One phenylalanine on a strand of the bacterial DNA-binding protein HU met the starting binder in two ways: its backbone hydrogen-bonded to a binder loop, while its side chain lay against a binder helix. HU was the target, and the binder was a 68-residue miniprotein with a long opening loop and two helices.

Target sequence: MNKAEFIDLVKEAGKYNSKREAEEAISAFTLAVETALSKGESVELIGFGKFETAEQKGKEGKVPGSDKTYKTEDKRVPKFKPGKTLKQKVEEGK

Starting binder: GSDDDDDEDWIDLSDNSPVNRAKLRRYRQANEDIVRELRESGNIEEARRWAVMGAIIFATIAIFLERS

Predicted structure:
């Protein structure tokens, strides 16, 4: 499902007067999430899930067949953790 | 499946792989099923809440993946 299809769903479900109002709501929400995650904060949507970051610790090792070693740098990865209701629904559908 | 036990409870927003997209599709379907079941039971206000929140969440995820 593409962005345009989601905008239509938001407009219909939220009873917005126009698609532009729905687009603005999605854009504002997305920007707020990006801003929070850039500060190391999470966005919890109680009952639905939360957006947060996780630190991927750097790793060290040897390149197979070589004397060289490698390192990966610590990195922050954005993630979404589904809440219990969504997780349980997915488990039931299996 | 058992190989991914630590990662099944969350979705990497920077990973546009087929496995991650399949995981997203399952959660999107679950949201739609919740909305449908709430409507069928007469829980119209809760169904609307789930529909709006789900659409916003999955649109936001799609935007993150588009950038990755």
């Amino acid at each position: 499902m593409n962005k345009a299809e989601f905008i239509d769903l938001v407009k219909e479900a939220g009873k917005y007067n126009s698609k532009r109002e729905a687009e603005e709501a999605i854009s504002a929400f997305t920007l707020a999430v990006e801003t929070a995650l850039s500060k190391g904060e999470s966005v919890e949507l109680i009952g639905f899930g939360k957006f947060e970051t996780a630190e991927q610790k750097g790793k060290e090792g040897k390149v197979p067949g070589s004397d060289k070693t490698y390192k990966t740098e610590d990195k922050r990865v954005p993630k979404f953790k589904p809440g219990k209701t969504l997780k349980q629904k997915v488990e039931e559908g299996k | 499946g058992s190989d991914d036990d630590d990662d099944e409870d969350w979705i990497d927003l920077s990973d546009n792989s087929p496995v991650n997209r399949a995981k997203l599709r399952r959660y999107r379907q679950a949201n739609e099923d919740i909305v449908r079941e709430l409507r069928e039971s007469g829980n119209i206000e809760e169904a609307r809440r789930w529909a709006v929140m789900g659409a916003i969440i999955f649109a936001t995820i799609a935007i993150f993946l588009e950038r990755s």

Every structure and outcome here came from computational prediction, not from a laboratory experiment. Each step made several mutations in the best design so far, and these were carried forward only if predicted binding improved.

## Step 1: Threonine among aromatic rings

For R26S with I57T, predicted binding to the target held steady. In the binder's second helix, Ile57 had rested against the target's Leu45, Phe48, Phe51 and Phe80. The smaller, more polar threonine lost Leu45 but still reached the rings, which may explain the tolerance. In the first helix, Ser26 settled against the target's Val90, which arginine had only grazed.

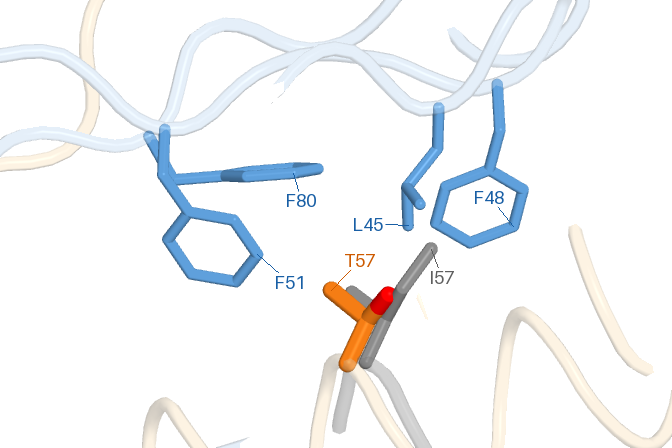
I57T beside the target's Leu45, Phe48, Phe51 and Phe80, with the old side chain gray, the new one orange and target residues blue. In every panel, a dashed line is a polar contact in that particular model; only those that persist from model to model count as bonds in the text.

## Step 2: Charges in the loop

The E8D, D9R, N31D form of the binder was predicted to grip the target about as tightly. Reversing the charge of Asp9 removed its salt bridge to the target's Lys87, while binder positions 8 and 31 stayed marginal. Exposed salt bridges compete with water, so this one may have been worth little.

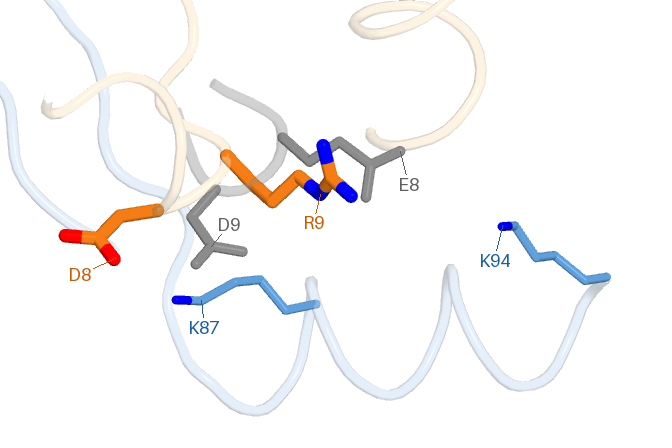
D9R and E8D with the target's Lys87 and Lys94.

## Step 3: Valines in the second helix

With E32Y, I56V and A59V, the best design so far was roughly matched in predicted binding. Binder residue 56 exchanged the target's Val10 for Phe6 and kept Phe29, while residue 59 exchanged Ile26 for Lys3 and kept Phe6. The valines seemed to redistribute packing without improving it. The binder's Tyr32 found no lasting partner.

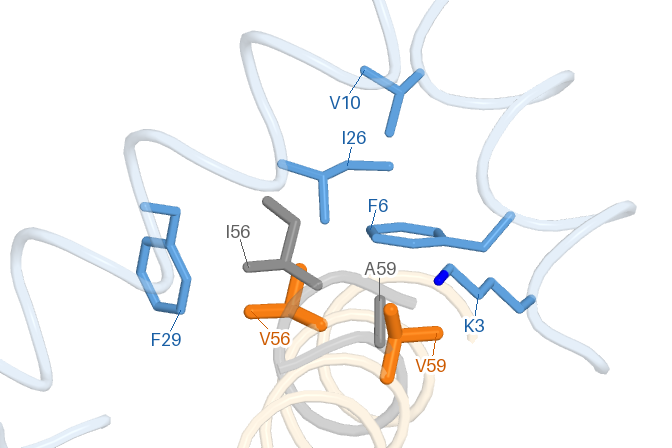
A59V and I56V with the target's Lys3, Phe6, Val10, Ile26 and Phe29.

## Step 4: Leucine and histidine

For D5E, I56L and I63H, predicted binding was higher, and all three were carried forward. Isoleucine at binder position 56 had touched the target's Val10 and Phe29; leucine, which branches farther from the backbone, reached Phe6, Ile26 and Phe29. The binder's His63 kept isoleucine's contact with the target's Thr30 and added a hydrogen bond to Glu34. Either change could have helped, whereas binder position 5 made no stable contact before or after.

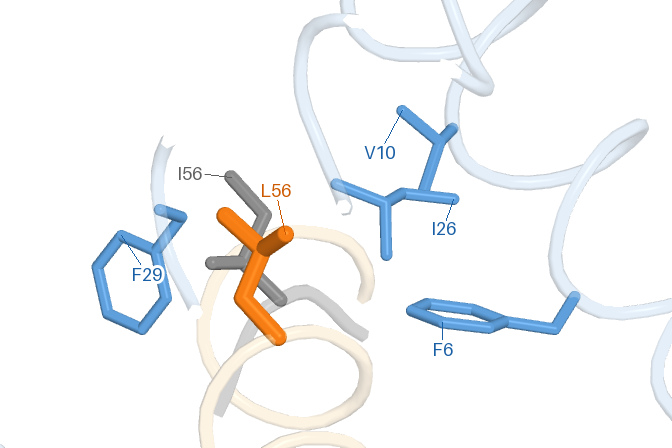
I56L among the target's Phe6, Val10, Ile26 and Phe29.

## Step 5: Exchanging nonpolar side chains

The I34V, M53L, I57M form was expected to hold the target about as tightly. Flexible methionine at binder position 57 preserved isoleucine's contacts with Leu45 and the target's phenylalanine cluster. Binder residue 53 lost Leu45 but kept Phe48, and Val34 still met the target's Lys89. Similar chemistry apparently gave similar packing.

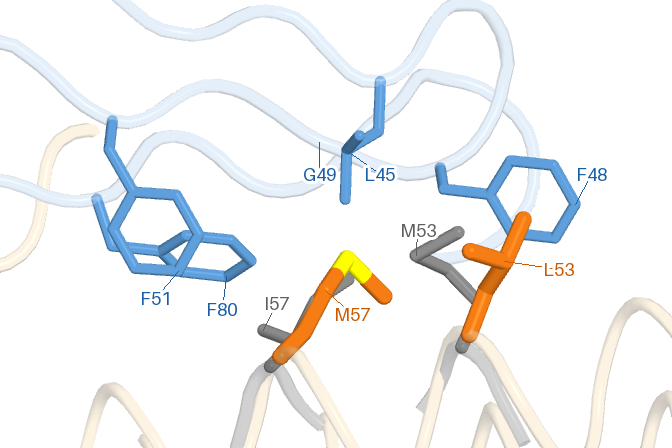
I57M and M53L with the target's Leu45, Phe48, Phe51 and Phe80.

## Step 6: Aspartate beside a strand

L13D with A55F left the best design so far about equalled as a predicted binder. The loop's Leu13 had lain against the target's Phe51, Pro78, Lys79 and Phe80. Aspartate gave up packing on the aromatic rings, but kept the backbone hydrogen bond to Pro78 and added a bond to Phe80's backbone, perhaps compensating. The binder's Phe55 extended alanine's contact with the target's Phe6 to include Lys3.

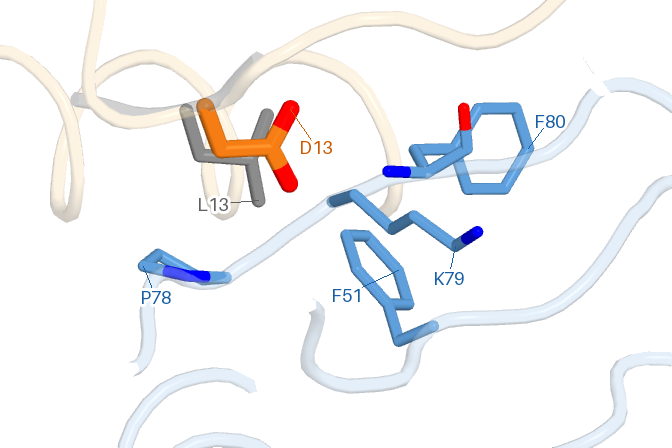
L13D beside the target's Phe51, Pro78, Lys79 and Phe80.

## Step 7: A ring at position 52

For I11T, R28I and V52F, computed binding rose, making this the best design so far. The binder's Val52 had only brushed the target's Leu9 and Ala13, whereas phenylalanine spread over Val10, Ala13, Gly14 and Tyr16. Small residues such as alanine and glycine can leave room for a ring. The binder's Ile28 also engaged the target's Met1 and Phe6, where arginine had no lasting contact by then. Both plausibly buried more nonpolar surface. Binder residue 11 kept its backbone bond to the target's Phe80.

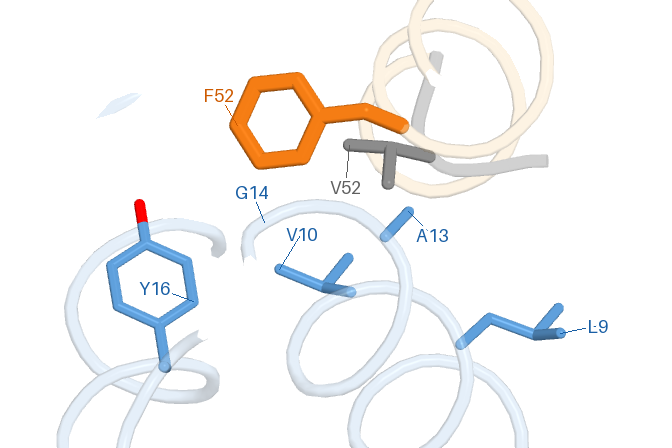
V52F with the target's Leu9, Val10, Ala13, Gly14 and Tyr16.

## Step 8: Two loop positions

The T11I, D15R form was predicted to grip more tightly, and both mutations were kept. Restoring isoleucine at binder position 11 left the backbone bond to the target's Phe80 in place, and neither residue at binder position 15 made a stable contact. Although the binder's Ile34 picked up the target's Thr85, the contacts did not clearly explain the gain.

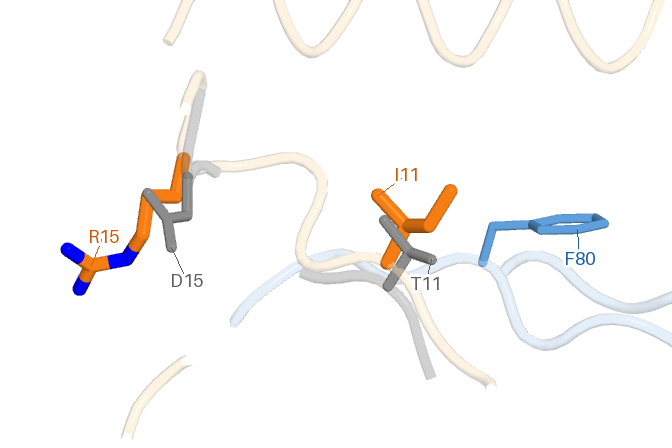
T11I and D15R with the target's Phe80.

## Step 9: Removing charges

With D9N, S14A and R67Y, the best design so far was about matched in modelled binding. The binder's Asn9 still touched the target's Lys87 but lost aspartate's salt bridges to Lys81 and Lys87. Tyr67, at the end of the second helix, lost arginine's bridge to the target's Glu34, and Ala14 kept serine's contact with the target's Pro78. As in step 2, these ion pairs looked dispensable.

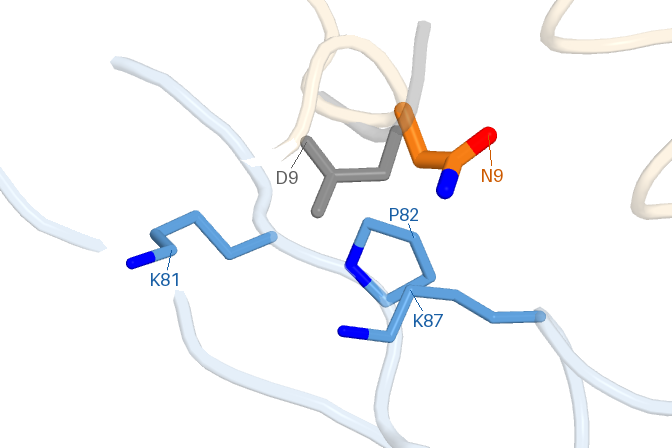
D9N with the target's Lys81, Pro82 and Lys87.

## Step 10: Arginine in the second helix

For R48Y, I57F and F58R, predicted binding was far lower. The binder's Phe58 had lain against the target's Phe6 and Leu86; arginine abandoned both and hydrogen-bonded to the backbone of Met1. The binder's Phe57 lost the target's Leu45, and Ile28 lost Met1 and Phe6. A charge in this greasy region probably cost more than Tyr48 could recover by ending the binder's like-charge encounter with the target's Lys15.

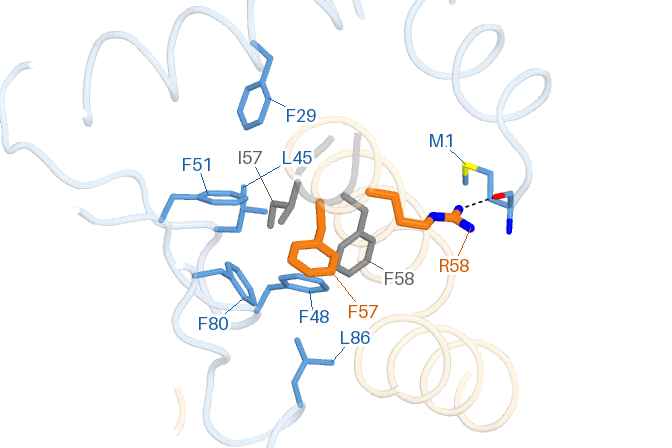
I57F and F58R with the target's Met1, Leu45, Phe48, Phe51, Phe80 and Leu86.

## Step 11: The loop and the first helix

The L13N, A30E, I34V form was expected to grip much less tightly. The binder's Asn13 kept its backbone bond to the target's Pro78 but lost Phe51 and Lys79, without the extra bond aspartate had made. In the first helix, residue 30 shifted from the target's Lys89 to Val90, and residue 34 lost Thr85 and Leu86. Since I34V had been tolerated in step 5, the other mutations were likelier causes, though the background had since changed.

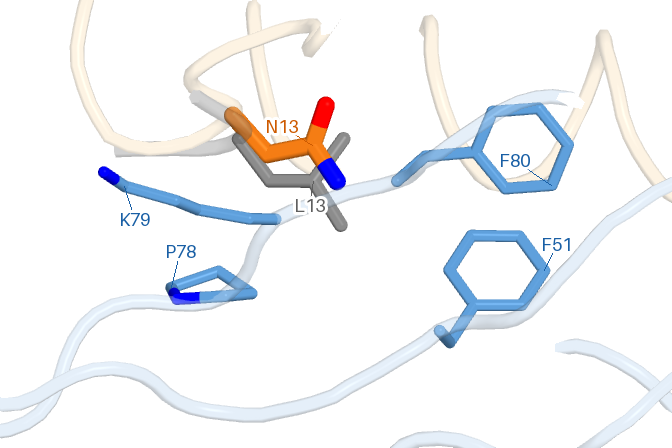
L13N beside the target's Phe51, Pro78, Lys79 and Phe80.

## Step 12: Lysine in the loop

Against L13K, F58L and R67K, the best design so far remained much the better predicted binder. Binder residue 13 lost all its former contacts, including the backbone bond to the target's Pro78, and met Gln56 instead. The binder's Leu58 kept the target's Phe6 but lost Leu86, while Lys67 preserved the salt bridge to Glu34. The lysine-rich target strand may have repelled another positive charge, displacing the loop.

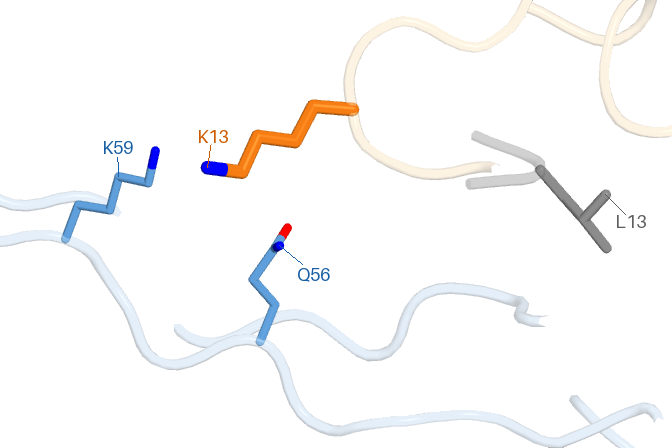
L13K with the target's Gln56 and Lys59, the old binder laid onto the new pose.

## Step 13: Three changes along the second helix

For W50R, L56I and A59G, computed binding was lower. The binder's Trp50 had covered the target's Gly47, Phe48 and Thr85; arginine lost Thr85, though it bonded to Gly47's backbone. The binder's Gly59 lost the target's Ile26 and scarcely reached Phe6, and glycine also tends to destabilize helices. Ile56 kept leucine's partners and added the target's Ala25, so the other mutations better explained the decline.

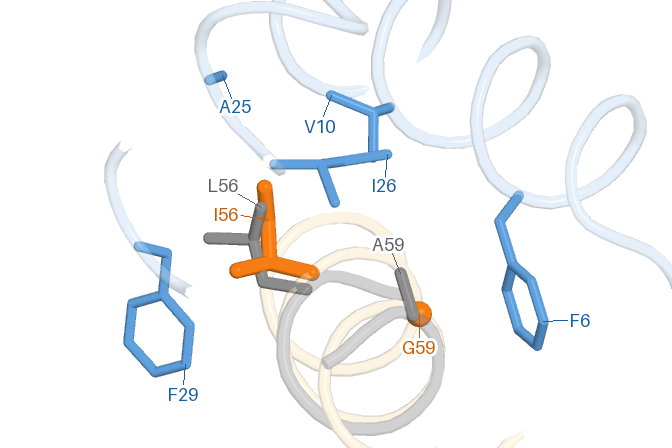
L56I and A59G with the target's Phe6, Val10, Ala25, Ile26 and Phe29.

## Step 14: Replacing aromatic side chains

The D12P, Y27Q, F64L form was modelled as gripping far less tightly. Late in the second helix, Phe64 had spanned the target's Val33, Glu34 and Leu37, but leucine reached only Glu34. The binder's Gln27 kept tyrosine's contacts with the target's Pro82 and Val90, and position 12 stayed marginal. Lost nonpolar coverage was a plausible cause, although proline could also have constrained the loop.

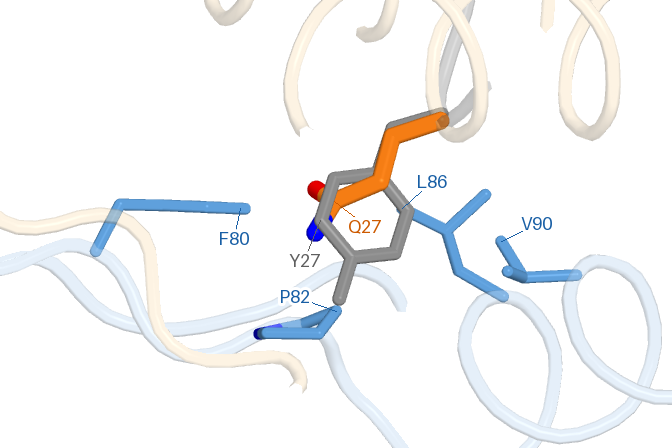
Y27Q with the target's Phe80, Pro82, Leu86 and Val90.

## Step 15: Proline and glutamate

With R49M, A51P and F64E, the best design so far stayed far ahead in predicted binding. The variant could not be placed reliably on the target, so its contacts were unknown. Glutamate would have put a negative charge where Phe64 had met the target's Val33, Leu37 and acidic Glu34. Proline could have distorted the second helix, and replacing Arg49 put its contact with the target's Phe48 at risk.

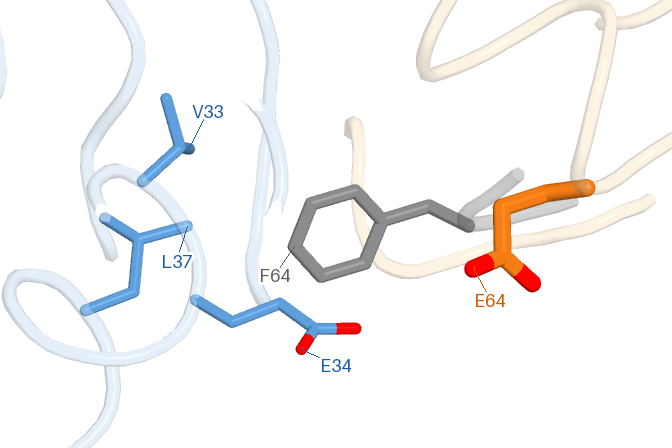
F64E with the target's Val33, Glu34 and Leu37, the variant laid onto the earlier design's pose.

## Step 16: Changes in both helices

For A30D, W50F and L56M, predicted binding fell sharply. The binder's Asp30 lost alanine's contact with the target's Lys89, as did nearby Asp33. This echoed step 11: an acid at position 30 formed no salt bridge with that lysine and may have unsettled the first helix. The binder's Phe50 also lost the target's Gly47, while Met56 kept leucine's partners and added Ala25.

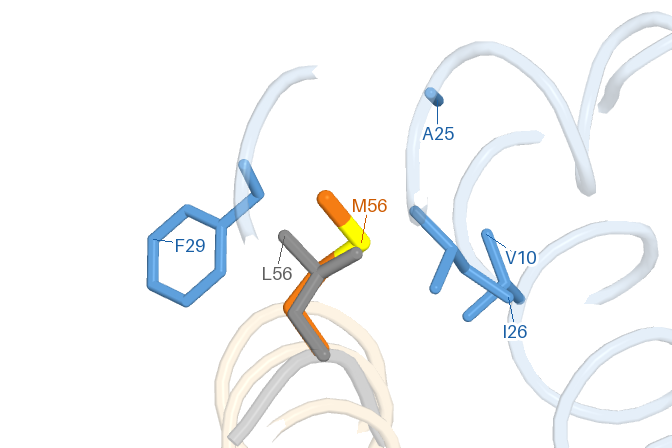
L56M among the target's Val10, Ala25, Ile26 and Phe29.

## Step 17: Larger rings

The D4L, F52W, I57F form was predicted to hold the target much less tightly. The binder's Trp52 kept the target's Gly14 and Tyr16 but lost Val10 and Ala13. Phe57 added the target's Phe29 to isoleucine's partners, yet the binder's Ile28 again lost Met1 and Phe6, as in step 10. Bulkier rings may have shifted the helices. Binder position 4 stayed clear of the target.

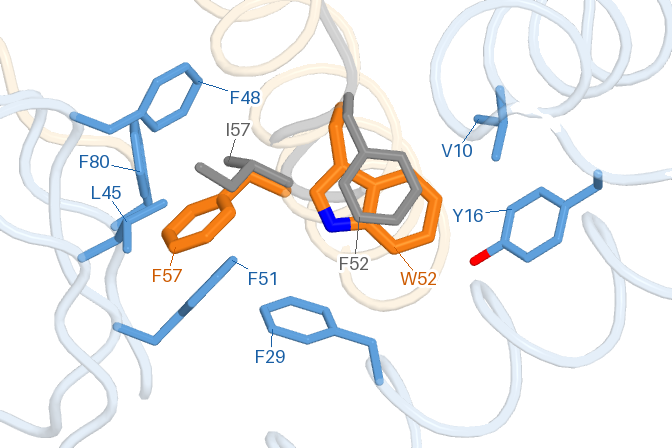
I57F and F52W with the target's Val10, Tyr16, Phe29, Leu45, Phe48, Phe51 and Phe80.

## Step 18: Proline in the first helix

E32P, A55L and R67L left the best design so far much the stronger predicted binder. The binder's Leu55 added the target's Phe6 to alanine's contacts with Leu9 and Val10, and Leu67 lost the salt bridge to Glu34. Bulk at 55 and loss of that bridge had each been tolerated earlier. Suspicion therefore fell on Pro32, which replaced a glutamate that hardly met the target but, lacking a backbone amide hydrogen, could have disrupted the helix.

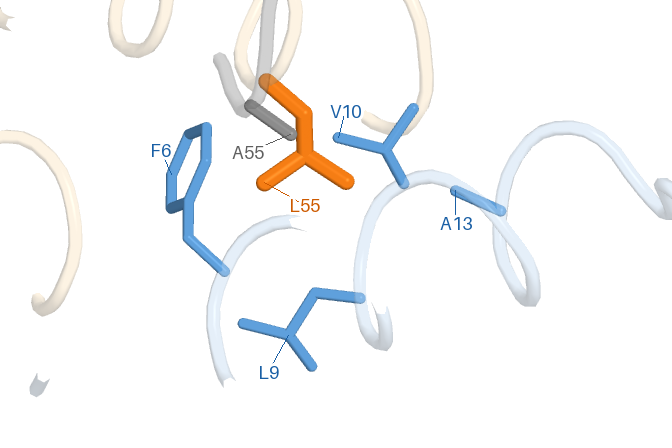
A55L with the target's Phe6, Leu9, Val10 and Ala13.

## What the predictions favored

The overall best design came from step 8 and differed from the start by D5E, D15R, R28I, V52F, I56L and I63H. It was predicted to bind far better than the start, with a confidently modelled interface.

Final binder: GSDDEDDEDWIDLSRNSPVNRAKLRRYIQANEDIVRELRESGNIEEARRWAFMGALIFATIAHFLERS

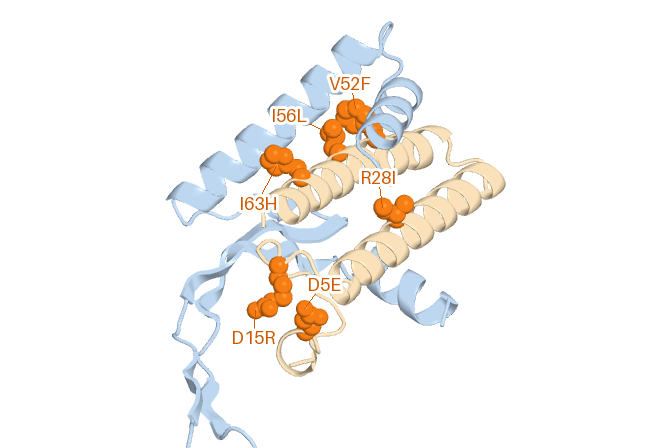
The final complex, with the target pale blue, the binder pale orange and side chains that differ from the start as orange spheres.

Because mutations came in groups, preferences at single positions remained inferences. The predictions favored a largely nonpolar second helix in the binder: phenylalanine at 52 over the target's Ala13 and Gly14, leucine at 56 against Ile26 and Phe29, and a medium-sized side chain at 57 among Phe48, Phe51 and Phe80. They also favored keeping the binder's Trp50, Phe58 and Phe64, with isoleucine at 28 facing the target's Met1 and Phe6, and histidine at 63 bonding to Glu34.

In the binder's loop, the favored designs held backbone bonds from positions 11 and 13 to the target's Phe80 and Pro78, with leucine at 13, although aspartate was tolerated once. Salt bridges from binder positions 9 and 67 appeared optional. The predictions argued for avoiding proline within the helices, glycine at 59, acids at 30, lysine or asparagine at 13, larger rings at 52 and 57, and charges in place of the aromatic side chains that covered HU's nonpolar surface.